# Nanobody replacements against the acetoacetate metabolism regulator

The target is the acetoacetate metabolism regulator, a two-component system response regulator from Gammaproteobacteria.

Target sequence: MMDICKDTAKIALSQASVLISGESGTGKELIARAIHYNSRRAKGPFIKVNCAALPESLLESELFGHEKGAFTGAQTLRQGLFERANEGTLLLDEIGEMPLVLQAKLLRILQEREFERIGGHQTIKVDIRIIAATNRDLQAW

Starting nanobody, numbered sequentially rather than by an antibody scheme: QVQLVESGGGLVQAGGSLRLSCAASGFTIEEYIMYWYRQAPGKEREWVAAIIDFDDYTEYADSVKGRFTISRDNAKNTVYLQMNSLKPEDTAVYYCYVTLDDVYWGQGTQVTVSA

Predicted structure:
């Protein structure tokens, strides 16, 4: 698909967030990797997380990390994937399955490029490119 | 090179027990959330258990809560799944999983629970 490869190159040079839509098995991860490795962030991390594969509490902990004492059993500070993807690319696969409360936190990262760990008050600034993928036909713009 | 190798699967009668192991190499498991998933014949892969921080902070799918226990031995870089009171519905390939700079799955180990 020449048009897909050409469009991928244009997107890869951009810093904008990207939404990839299509049925399962349509190569969405392959496109996301092509965007990353043809971008200015090619030397940075490329991290994938499947929003449908994890319960909400685990997804929140993976993405945002937590401060020591954030919940019962949180004995250490843990960095989340948003921190670990800094200066790189984070692929959020099956983003339509992300719970609404986490979607609100994601919007803050997209708008302000900052977040807090679970149980924390320290603002963390990040420079990450977010690629979202879904097999749903999203009507919202 | 990141690698996850599951072992300990087998055939067991209902009500029995098995202990699965996931030996990790190429990274230190202590720094990450470690997961067990399973895939029954004809079904999608589903989450089973996670160990988030230390052995005393764990989460389980409702279907296995009270019967399965996830743990880890950081010195051996190994995650375990103790499965007690096994049911035929627990028959599946069990996978170890972690997210680092990419997602990594083990090859899986077959667990078969006979009636």
């Amino acid at each position: 698909m020449m048009d897909i490869c050409k469009d991928t190159a244009k997107i890869a040079l951009s810093q904008a967030s990207v939404l990839i839509s299509g049925e399962s098995g349509t190569g969405k991860e392959l496109i996301a990797r092509a965007i990353h490795y043809n971008s200015r962030r090619a030397k940075g991390p490329f991290i994938k997380v499947n929003c449908a594969a994890l319960p909400e509490s685990l997804l929140e902990s993976e993405l945002f990390g937590h401060e020591k004492g954030a919940f019962t059993g949180a004995q250490t500070l843990r960095q989340g994937l948003f921190e670990r993807a800094n200066e790189g690319t984070l692929l959020l696969d099956e983003i339509g399955e992300m719970p609404l409360v986490l979607q609100a936190k994601l919007l803050r990262i997209l708008q302000e490029r900052e977040f807090e760990r679970i149980g924390g008050h320290q603002t963390i600034k990040v420079d990450i490119r977010i690629i979202a993928a879904t097999n749903r036909d999203l009507q919202a713009w | 090179q990141v690698q996850l190798v599951e072992s300990g699967g087998g055939l067991v009668q209902a009500g029995g027990s098995l202990r699965l192991s996931c030996a990790a190499s190429g990274f230190t498991i202590e720094e990450y959330i470690m997961y067990w998933y399973r895939q029954a014949p004809g079904k999608e892969r589903e989450w089973v258990a996670a160990i988030i921080d230390f052995d005393d902070y764990t989460e389980y799918a409702d279907s296995v809560k009270g019967r399965f226990t996830i743990s880890r031995d950081n010195a051996k870089n190994t995650v375990y799944l103790q499965m007690n009171s096994l049911k035929p519905e627990d028959t599946a390939v069990y996978y170890c999983y972690v997210t680092l700079d990419d997602v990594y799955w083990g090859q899986g180990t077959q667990v078969t629970v006979s009636a």

All structures here are computed, and each replacement's effect is inferred from a prediction of the interface, not measured.

## Loops facing the target's Glu62 and Arg78

What do E30D and Y35H do to the starting design?

Prediction: The candidate ranks far lower and cannot be placed reliably on the target. Binder Glu30 only grazes target Arg78, whereas Tyr35 rests against target Leu54 and hydrogen-bonds to Glu62. The shorter histidine may fail to fill that role, though the two replacements are not tested separately.

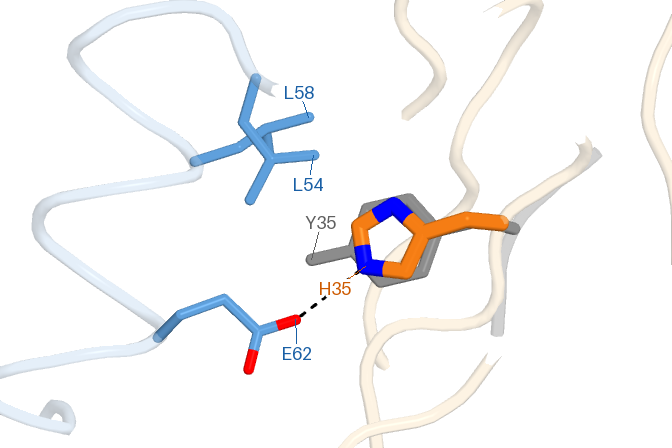
Y35H beside target Leu54, Leu58 and Glu62, with the old side chain gray, the new one orange and target residues blue. The close-ups each come from a single predicted structure, whose polar contacts are dashed; the text counts only contacts that most of the models share.

How does the pair D53K and F54S fare in CDR2?

Prediction: It also ranks far below the start, with no dependable binding pose. Binder Asp53 originally forms a salt bridge with target Arg78 and a hydrogen bond to the Gln75 backbone, while binder Phe54 lies against target Gln75 and Thr76. Lysine plausibly repels the arginine, and serine offers less surface to pack.

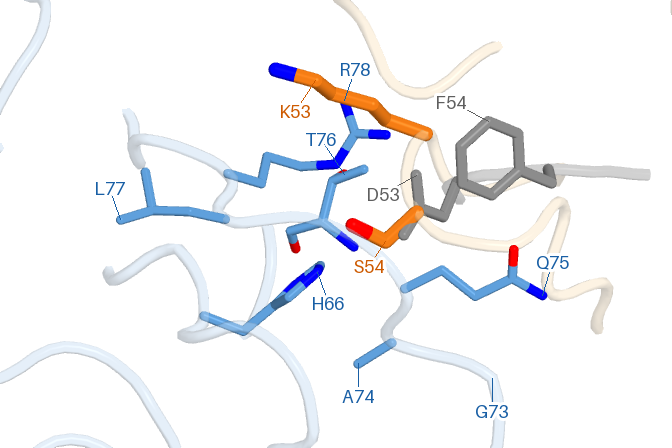
D53K and F54S laid onto the earlier pose, near target His66, Gln75, Thr76 and Arg78.

What happens with T99I and V103E in CDR3?

Prediction: This candidate ranks far higher and becomes the current lead. Binder Thr99 touches target Leu81, and isoleucine keeps that contact while also reaching target Glu62. Where binder Val103 simply leans on target Lys48, glutamate forms a salt bridge. Fuller packing and matched charge may both help. Elsewhere, binder Asp55 gains a hydrogen bond to the target's Ala74 backbone, while binder Glu31, Ile52 and Asp53 lose hydrogen bonds.

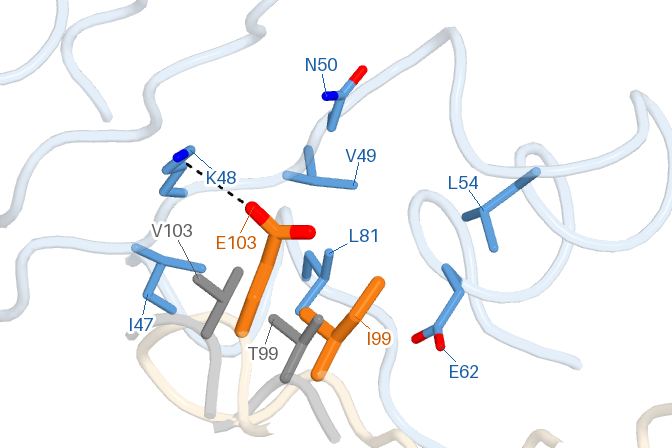
T99I and V103E with target residues including Lys48, Glu62 and Leu81.

Where do I33L and D55N leave the design?

Prediction: It ranks lower than the current lead. Leucine at binder position 33 keeps target Glu62 and Arg78 but loses Ser61. Binder Asp55 hydrogen-bonds to the target backbone at Ala74 and Gln75, whereas asparagine finds no lasting contact. Both replacements look conservative, yet either could account for the drop.

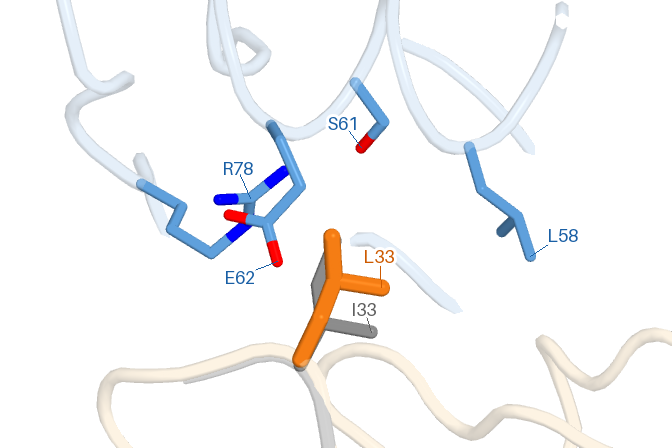
I33L near target Leu58, Ser61, Glu62 and Arg78.

What is the effect of D53Y alone?

Prediction: The result ranks lower. Like the aspartate, tyrosine hydrogen-bonds to target His66, and it adds packing against target Phe71 and Arg78. It gives up the Arg78 salt bridge, however, and binder Phe54 and Asp55 lose contacts too. Charge seems to matter more here than bulk.

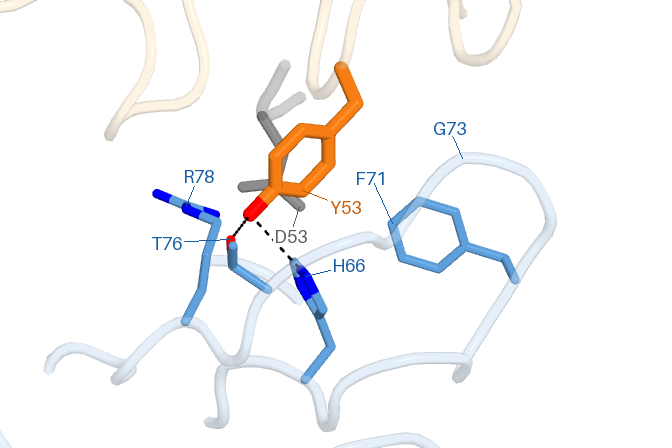
D53Y with target residues including His66, Phe71 and Arg78.

## Positions across the three CDRs

How do F54Q and L100I compare with the current lead?

Prediction: They rank higher, and both are carried forward. Binder Gln54 gives up phenylalanine's contact with target Thr76. Binder Ile100, like the leucine, only brushes target Ile47 and Leu81, and now Arg84 as well. These contacts do not explain the gain, though a new salt bridge from binder Asp102 to target Lys48 may contribute.

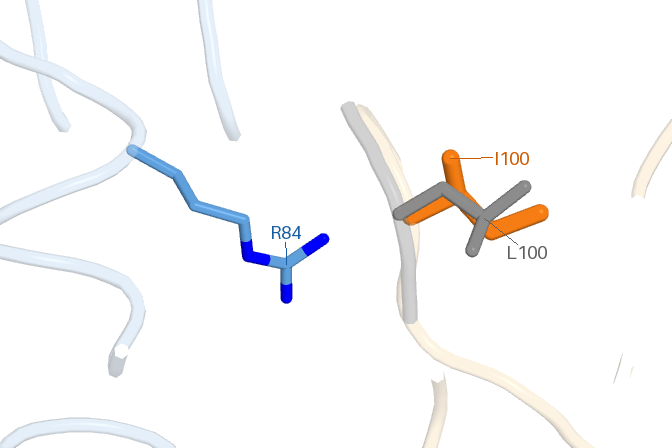
L100I beside target Arg84.

What follows from shortening a CDR1 side chain with E31D?

Prediction: The ranking is about the same, and the current lead stays. Neither side chain holds a steady contact with the target in this setting, and the charge is preserved.

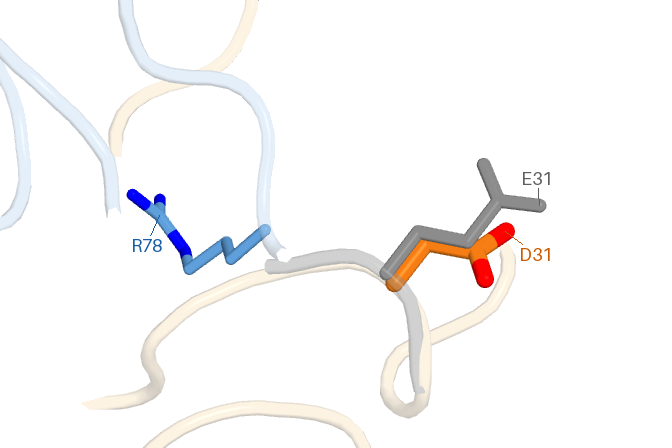
E31D near target Arg78.

And from removing a CDR2 side chain with D56G?

Prediction: This candidate ranks roughly level with the current lead and is not kept. Neither aspartate nor glycine engages the target consistently, which may be why losing the charge matters little.

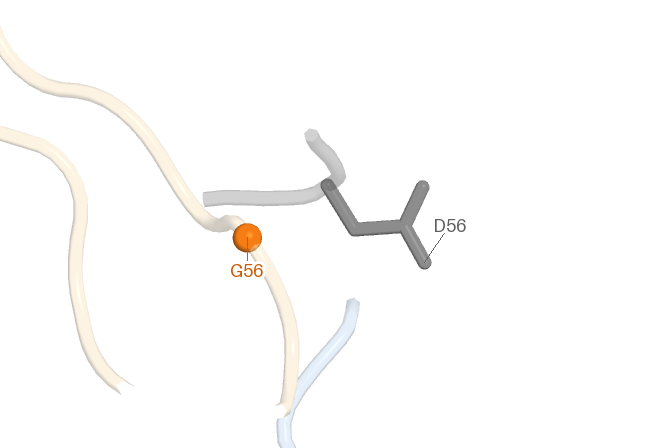
D56G with the old binder laid onto the new pose and no target residue close enough to draw.

## Binder Tyr35 and CDR3

What comes of combining Y35A with I100V?

Prediction: The pair ranks far lower, and its placement on the target is uncertain. Alanine removes the ring that meets target Leu54, Leu58 and Glu62, along with the hydroxyl that bonds to Glu62. Binder Ile100 makes only glancing contacts, so losing Tyr35 is the likelier cause, although no candidate isolates it.

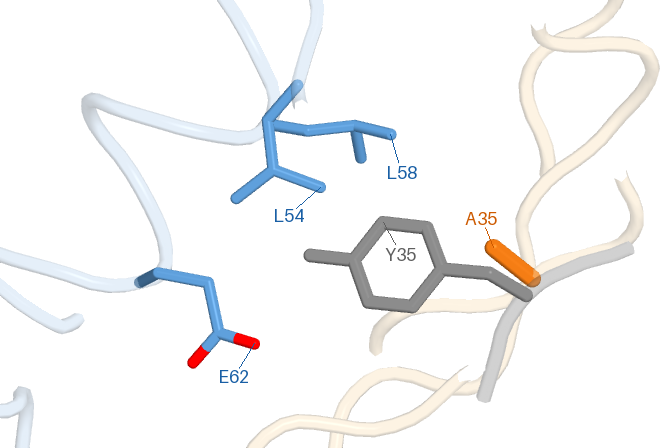
Y35A facing target Leu54, Leu58 and Glu62.

How does the interface respond to I99R?

Prediction: The design ranks far lower. Binder Ile99 sits against target Leu54, Glu62 and Leu81. Arginine forms a salt bridge with Glu62, touches target Val49 and hydrogen-bonds to the Lys48 backbone, but it loses Leu54, and binder Tyr35 stops packing against Glu62. The new polar bonds probably cannot repay the cost of putting a long, charged side chain between leucines.

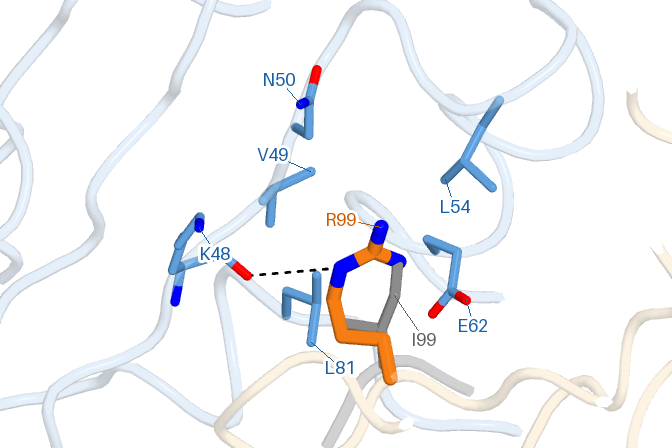
I99R among target Lys48, Val49, Asn50, Leu54, Glu62 and Leu81.

What does D101T change?

Prediction: It ranks lower than the current lead. The backbone of binder Asp101 hydrogen-bonds to that of Lys48 in a target strand, while threonine merely skims target Phe46, Ile47 and Lys48. Binder Asp102 also loses its salt bridge to Lys48, suggesting that the branched side chain alters how the loop lies.

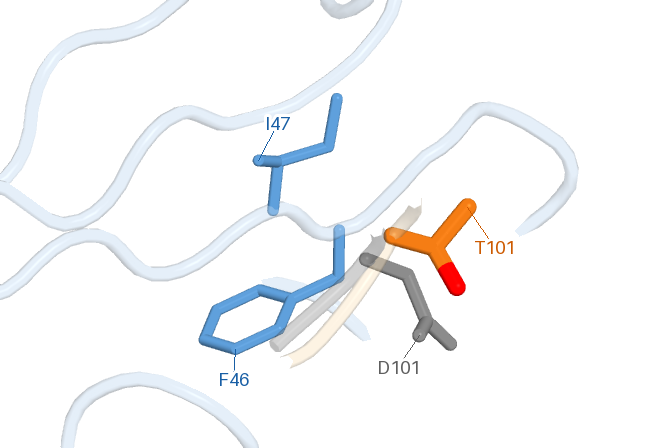
D101T beside target Phe46 and Ile47.

## In and around CDR2

What happens when I52F introduces an aromatic ring?

Prediction: The candidate ranks higher and takes over as the current lead. Binder Ile52 contacts target Leu58, and phenylalanine extends that contact to Ser61 and His66. Binder Asp53 also regains its salt bridge with target Arg78. The ring appears to fill available space and may help position its neighbor.

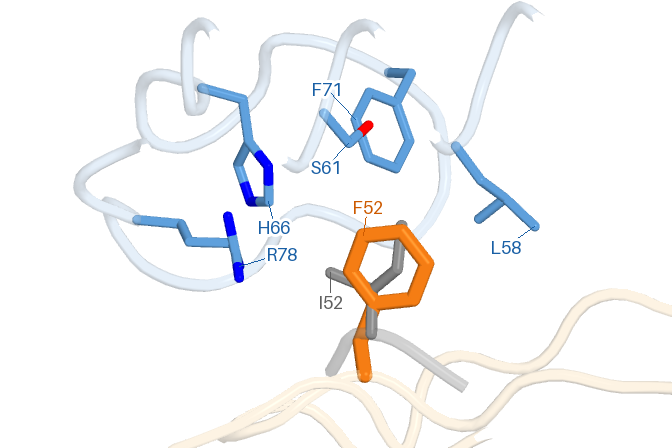
I52F with target Leu58, Ser61, His66, Phe71 and Arg78.

How does the polar replacement I33Q fare in neighboring CDR1?

Prediction: Glutamine ranks lower. It retains isoleucine's packing against target Glu62 and Arg78 and adds hydrogen bonds to target Ser61 and Arg78, but binder Ile99 loses touch with target Leu54. The added bonds may not offset that loss or the cost of stripping water from the amide.

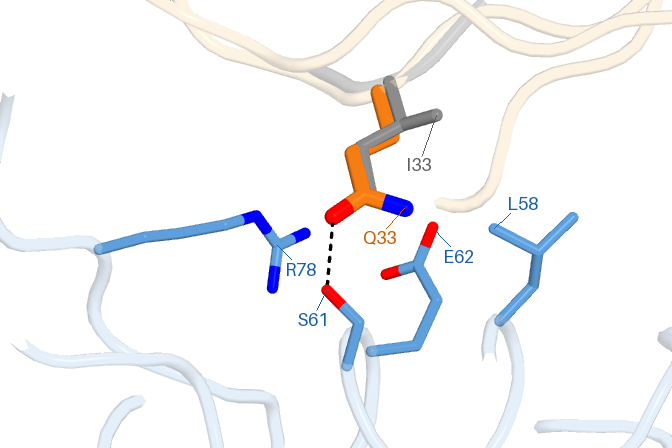
I33Q near target Leu58, Ser61, Glu62 and Arg78.

What do Y57G and I100R do together?

Prediction: They rank far below the current lead. Binder Tyr57 lies against target Phe71 and Gly73, whereas glycine hardly reaches Gly73. Arginine at binder position 100 loses the backbone hydrogen bond that Ile100 now makes to target Arg84. The bond from binder Glu59 to target Ser57 also disappears. Either replacement could be responsible.

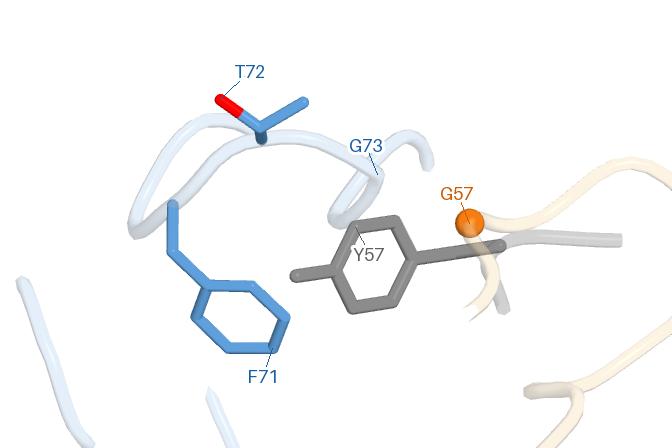
Y57G beside target Phe71, Thr72 and Gly73.

Where does A50M place the design?

Prediction: It ranks far lower. Alanine and methionine both touch target Leu58, but with methionine, binder Phe52 loses target Leu58 and Ser61, and binder Glu59 loses its hydrogen bond to target Ser57. The longer side chain probably crowds its neighbors away from this target helix.

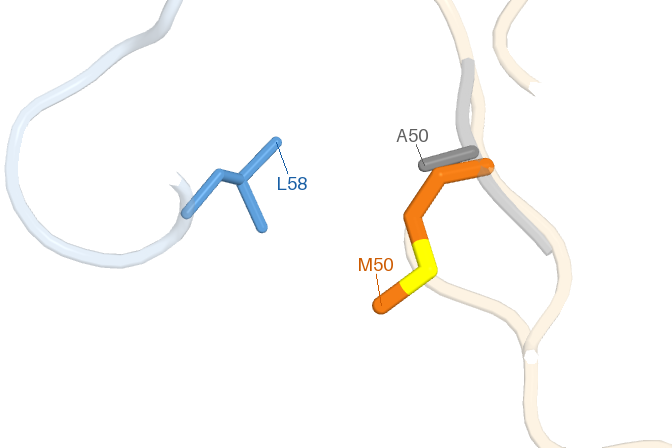
A50M against target Leu58.

## The whole interface

The best design overall carries I52F, F54Q, T99I, L100I and V103E, and its prediction ranks far higher than the start's.

Final sequence: QVQLVESGGGLVQAGGSLRLSCAASGFTIEEYIMYWYRQAPGKEREWVAAIFDQDDYTEYADSVKGRFTISRDNAKNTVYLQMNSLKPEDTAVYYCYVIIDDEYWGQGTQVTVSA

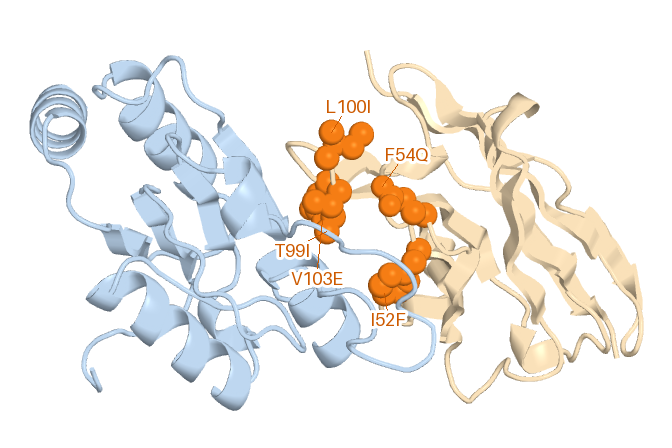
The final complex, with the target pale blue, the binder pale orange and side chains that differ from the start as orange spheres.

What does this target want from a binder?

The predictions favor close, largely hydrophobic packing around target Leu54, Leu58, Glu62 and Leu81. On the binder, that means isoleucine at 33 and 99, an aromatic ring at 52, a small residue at 50 and, apparently, tyrosine at 35 with its hydrogen bond to Glu62. Binder framework residues Tyr37 and Trp47 add contacts but remain untested.

Around this core, the predictions favor acidic side chains facing the target's basic ones: binder Asp53 toward target Arg78, and an acidic CDR3 near target Lys48 and Arg33, with binder Asp101 preserving the backbone pairing. Binder Asp55 and Tyr57 seem worth keeping against the target loop from Phe71 to Thr76. Their support comes only from paired replacements, as does that for binder Gln54, Ile100 and Glu103. Binder positions 31 and 56 tolerate the replacements tried.

The predictions disfavor bulk at binder position 50, arginine at 99, glutamine at 33, threonine at 101 and loss of the negative charge at 53. They also suggest that a new hydrogen bond or salt bridge is a poor trade when it disturbs the surrounding packing.